User: My target is large ribosomal subunit protein uL14 from Chlamydia trachomatis serovar D: MIQQESQLKVADNTGAKKVKCFKVLGGSRRRYATVGDVIVCSVRDVEPDSSVKKGDVVKAVIVRTRNDIHRKDGSTLRFDTNSCVIIDDKGNPKGTRIFGPIAREIRDRGFVKISSLAPEVI

The starting design is an antibody Fv: VH: QVQLQQSGPRLVRPSQTLSLTCAISGDSISSTYIDWSWIRQSPSRGLEWLGRTDVSEYGSNDYAVSVKSRITVNPDTSRNQFTLQLNSVTPEDTALYYCARLRQLKNAFDIWGQGTLVTVSS VL: QSALTQPASVSGSPGQSITISCTGTSSDVGRYNAFSWYQQHPDKAPKVLLYEVSKRPSGVSSRFSGSKSGNTASLTISGLQAEDQADYHCSSFTYSKTWVFGGGTKLTVL

How does it sit?

Model: All structures and outcomes here are computed predictions, not measurements. Numbering is sequential along each chain, and residues without VH or VL belong to the target.

VH D35 and VH D54 form salt bridges with R97, close to the like-charged VH R52. VH Y33 lies against E47 and F99, and VH Q104 hydrogen-bonds to N13. The VL aromatics cover T96 and the helix carrying K113 and L117.

User: What does VH S60->T do?

Model: This CDR-H2 serine only grazes R97. The design ranks higher and becomes the current lead. Threonine just brushes P119, so the contacts offer no clear explanation.

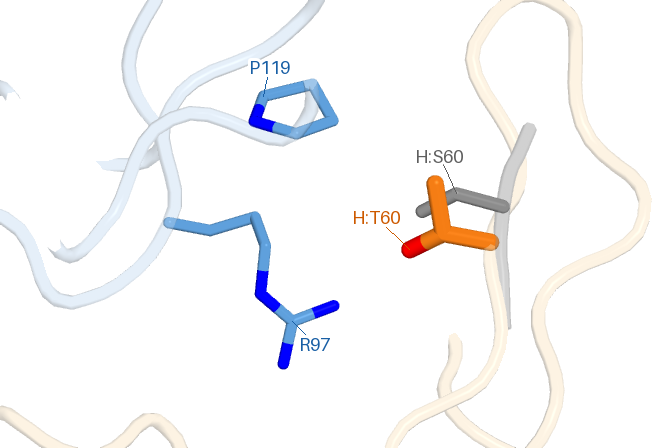
VH S60->T is shown with the old side chain gray, the new one orange, and target R97 and P119 blue. These views use one predicted model apiece and draw its polar contacts as dashes; the text follows the consensus of the predictions, so the two can differ.

User: And VH D35->W?

Model: The CDR-H1 aspartate pairs with R97. The modelled interface deteriorates sharply, and no reliable pose emerges. Tryptophan removes the charge and probably crowds the site.

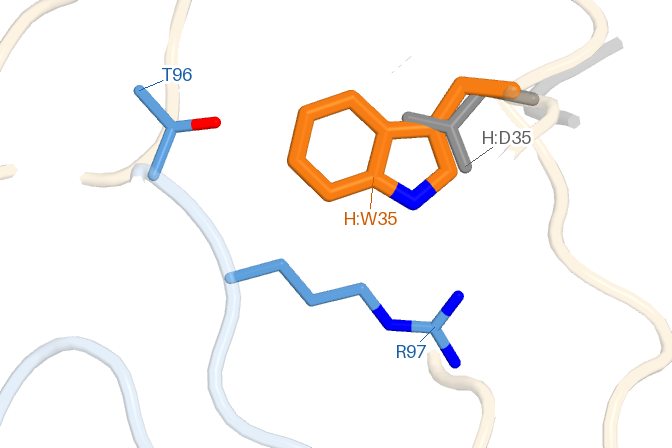
VH D35->W is shown beside T96 and R97.

User: What about VL Y95->F?

Model: This CDR-L3 tyrosine rests on K113 and L117. The swap is a predicted loss. Phenylalanine keeps K113 and has a backbone hydrogen bond to S116, but leaves L117. The hydroxyl may help position the ring along the helix.

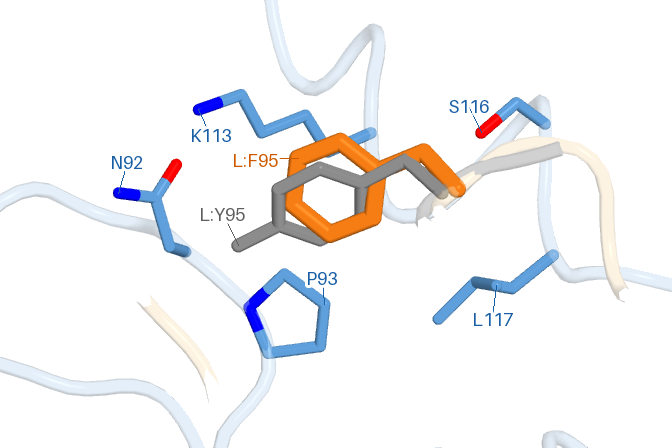
VL Y95->F appears with K113, S116 and L117.

User: How does VH D54->E fare?

Model: In the current lead, this CDR-H2 aspartate hardly reaches R97. The modelled interface improves, and the swap is kept. Glutamate forms a salt bridge with R97, plausibly because its extra carbon brings the charge within range.

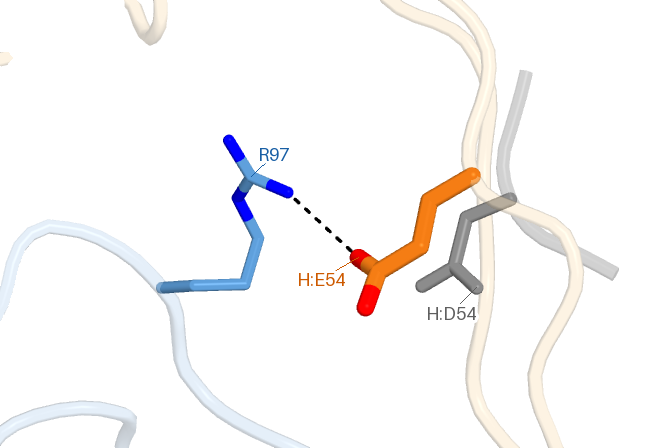
VH D54->E is drawn with R97.

User: What happens with VL R31->S?

Model: The CDR-L1 arginine has no consistent target partner. This design ranks lower. Serine skims D88, while VH Y33 loses its packing with N13 and E47, so the cost may be indirect.

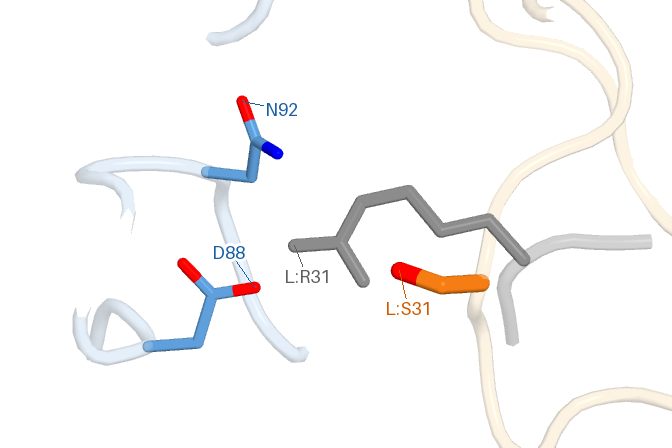
VL R31->S is shown near D88 and N92.

User: And the pair VH Y33->N/VL F93->H?

Model: The CDR-H1 tyrosine contacts N13, E47 and F99, and the CDR-L3 phenylalanine contacts T96 and L117. The ranking is essentially unchanged, so the current lead stays. Asparagine only grazes E47 and F99, and histidine retains T96. New packing elsewhere may compensate, but the two swaps cannot be judged separately.

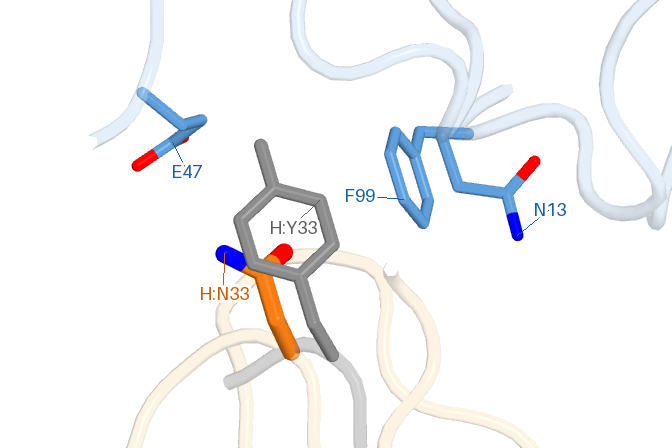
VH Y33->N appears with N13, E47 and F99.

User: What does VH Q104->E do?

Model: This CDR-H3 glutamine hydrogen-bonds to N13. The predicted loss is large, and the complex cannot be placed with confidence. Glutamate has a similar shape, which points to the added charge or the missing amide donor.

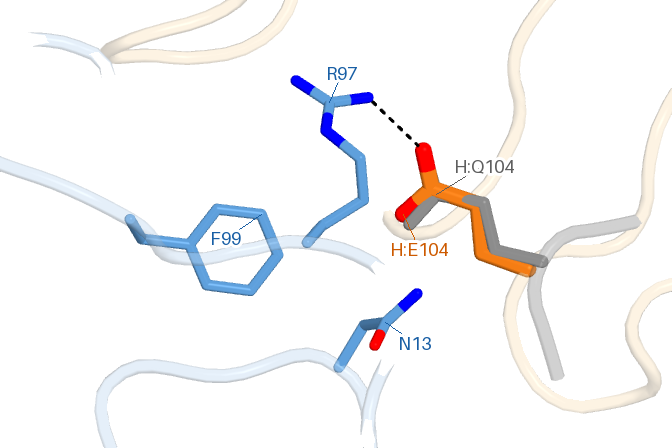
VH Q104->E is drawn with N13, R97 and F99.

User: How about VH S56->G/VL Y32->F?

Model: Neither the CDR-H2 serine nor the CDR-L1 tyrosine holds a stable contact in the current lead. The design is superior by the score, and both swaps carry forward. Glycine also lacks a stable contact, while phenylalanine settles against G95, T96 and L117. That packing could explain the gain, though this pair alone cannot assign credit.

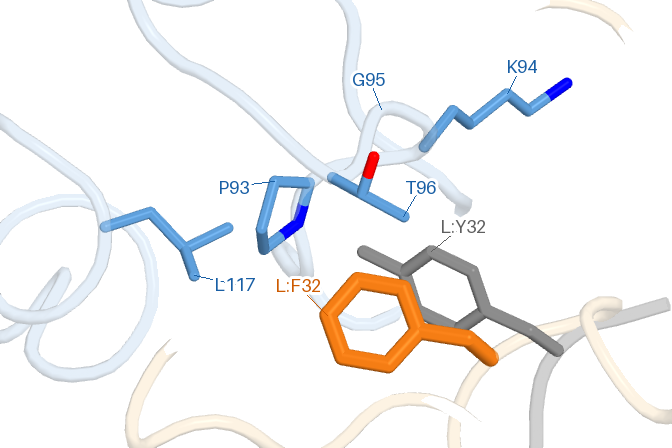
VL Y32->F is shown with G95, T96 and L117.

User: And VH Q104->D?

Model: The glutamine still hydrogen-bonds to N13. This design ranks far lower, even though aspartate makes a backbone hydrogen bond to N13 and a salt bridge with R97. Both acids fare badly, suggesting that the position favors a neutral amide.

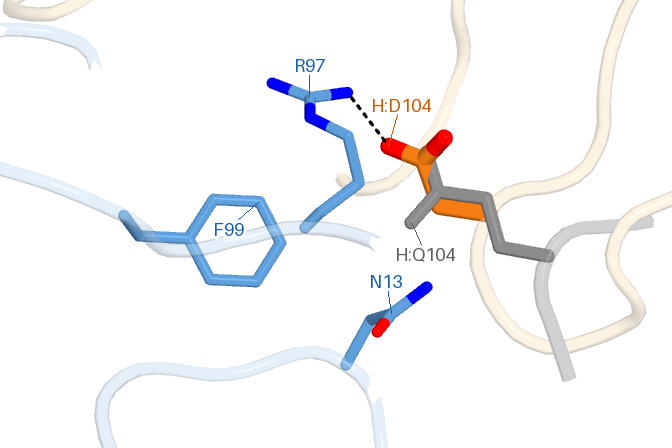
VH Q104->D appears beside N13, R97 and F99.

User: What comes of VL F93->Y?

Model: The phenylalanine lies against T96 and L117. A slight predicted gain makes this the current lead. Tyrosine keeps the T96 packing and hydrogen-bonds to that residue's backbone, which may just outweigh its lost L117 contact.

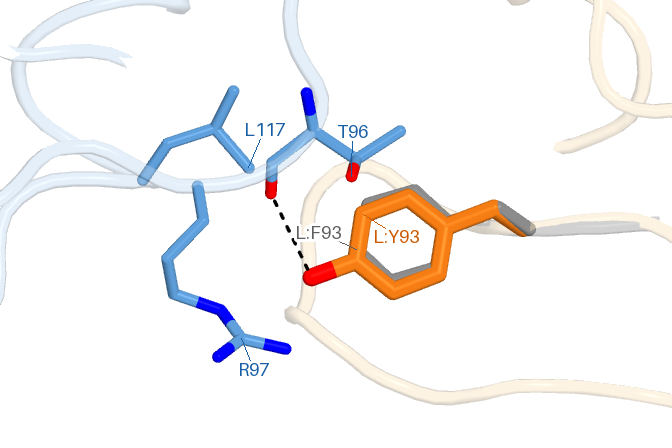
VL F93->Y is drawn with T96, R97 and L117.

User: What about VH L105->S?

Model: This CDR-H3 leucine leans on E47. The modelled interface deteriorates. Serine merely brushes N13, and VH E54 loses its salt bridge with R97, so leucine's bulk may steady the wider pose.

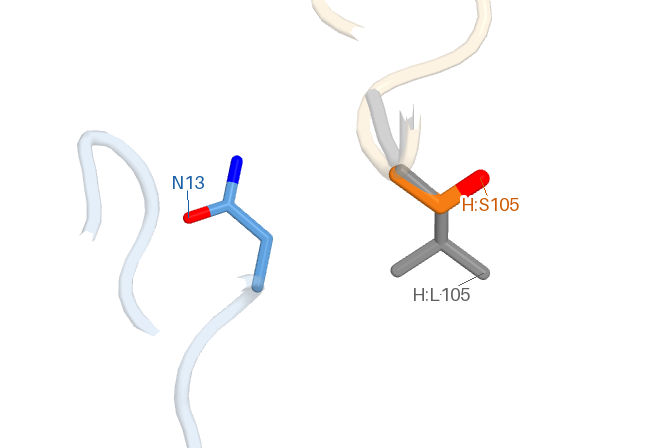
VH L105->S is shown near N13, with the old binder laid onto the new pose.

User: And VL K97->I?

Model: The CDR-L3 lysine rests on L117 and hydrogen-bonds to the A118 backbone. The design is far inferior by the score. Isoleucine contacts target R97 and L117 but has no side-chain donor for A118, and VL Y95 loses its backbone bond to S116. Those missing bonds probably account for the drop.

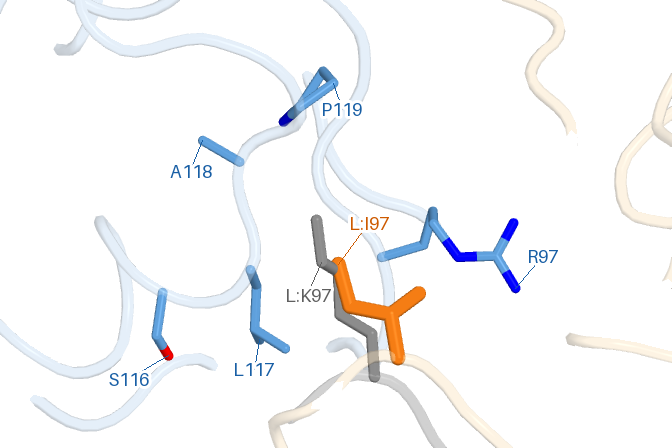
VL K97->I appears with target R97, S116, L117 and A118.

User: Does VH N107->Q change anything?

Model: This CDR-H3 asparagine now only skims T96. The design ranks about level, and the swap is not kept. Glutamine touches K94 and T96 faintly, so the extra length seems to add little.

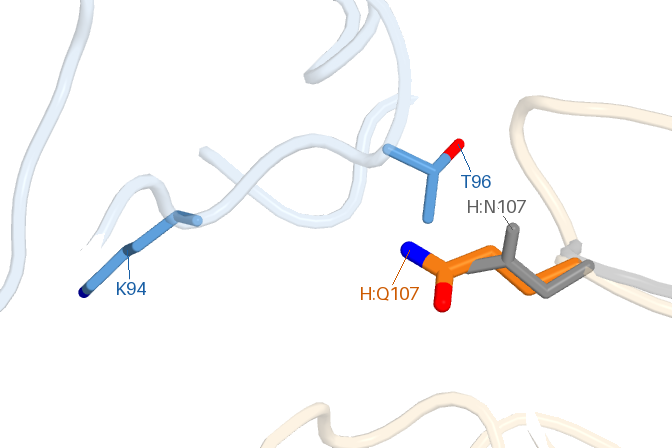
VH N107->Q is drawn beside K94 and T96.

User: How does VH T60->M do?

Model: The threonine lightly touches P119. The result is a predicted loss, although methionine packs against both R97 and P119. The added contacts do not explain the outcome.

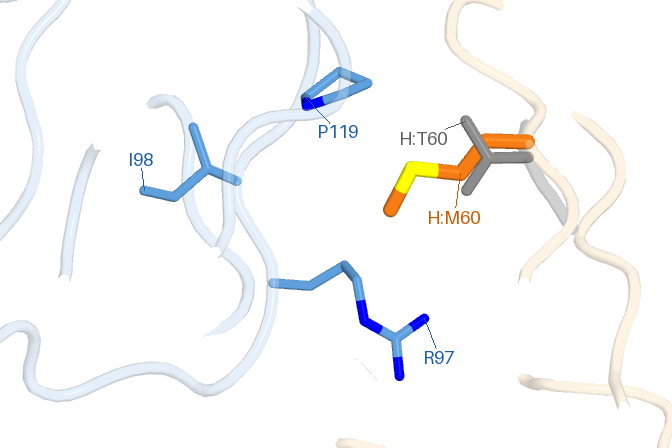
VH T60->M is shown with R97, I98 and P119.

User: And VH Y58->F?

Model: This CDR-H2 tyrosine covers F99 and G100. The design ranks lower. Phenylalanine sits on G100 and P101 instead, so the hydroxyl may help keep the ring by F99.

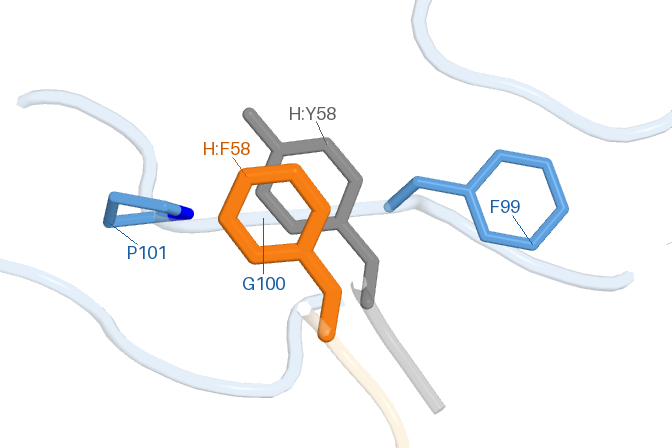
VH Y58->F appears with F99, G100 and P101.

User: What does VL F32->Y do?

Model: The phenylalanine lies on T96 and L117. Restoring tyrosine brings a large predicted loss. The ring leaves both partners and only grazes K90, perhaps because its hydroxyl is costly to bury. This isolates one half of the earlier pair and supports VL F32 as a contributor.

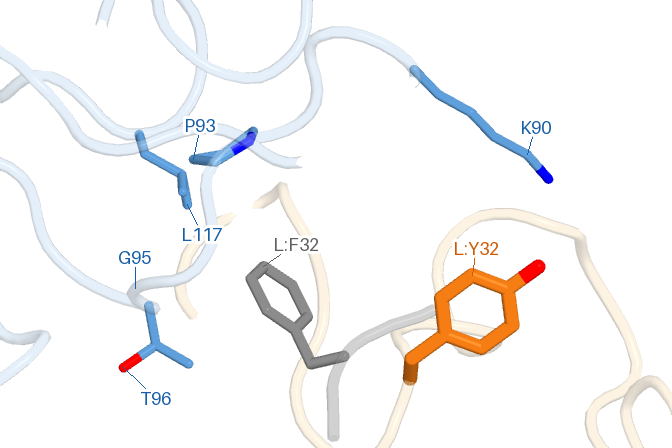
VL F32->Y is drawn with K90, T96 and L117.

User: Which design is best overall?

Model: The current lead, carrying VH D54->E/VH S56->G/VH S60->T/VL Y32->F/VL F93->Y, ranks far higher than the start, with a moderately confident predicted interface.

Its sequence is: VH: QVQLQQSGPRLVRPSQTLSLTCAISGDSISSTYIDWSWIRQSPSRGLEWLGRTEVGEYGTNDYAVSVKSRITVNPDTSRNQFTLQLNSVTPEDTALYYCARLRQLKNAFDIWGQGTLVTVSS VL: QSALTQPASVSGSPGQSITISCTGTSSDVGRFNAFSWYQQHPDKAPKVLLYEVSKRPSGVSSRFSGSKSGNTASLTISGLQAEDQADYHCSSYTYSKTWVFGGGTKLTVL

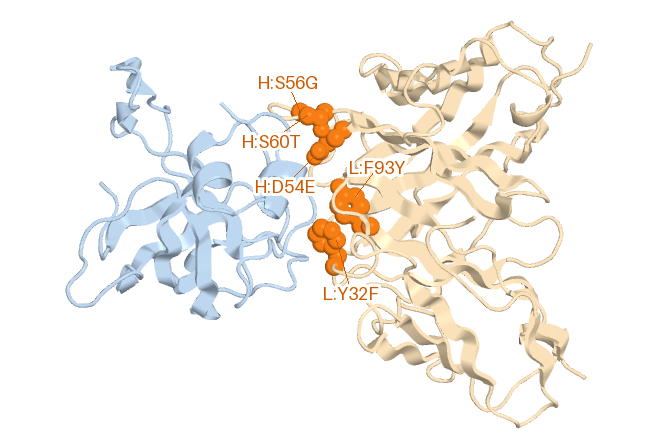
The whole complex shows the target in pale blue and the binder in pale orange, with side chains that differ from the start as orange spheres.

User: What does this target want from a binder?

Model: The predictions favor acids that reach R97, with aspartate at VH 35 and glutamate at VH 54. They also favor a neutral amide at VH 104 for N13, leucine at VH 105 against E47, and tyrosine at VH 58 over F99. Threonine is preferred at VH 60, for unclear reasons.

Around T96 and the helix, they favor phenylalanine at VL 32, tyrosine at VL 95 and, slightly, tyrosine at VL 93, with lysine at VL 97 bonding to the A118 backbone. An aromatic hydroxyl therefore has to be judged site by site.

The swaps to avoid most, by these predictions, are tryptophan at VH 35, acids at VH 104, isoleucine at VL 97 and tyrosine at VL 32. An extra contact, even a salt bridge, does not by itself make a better modelled interface.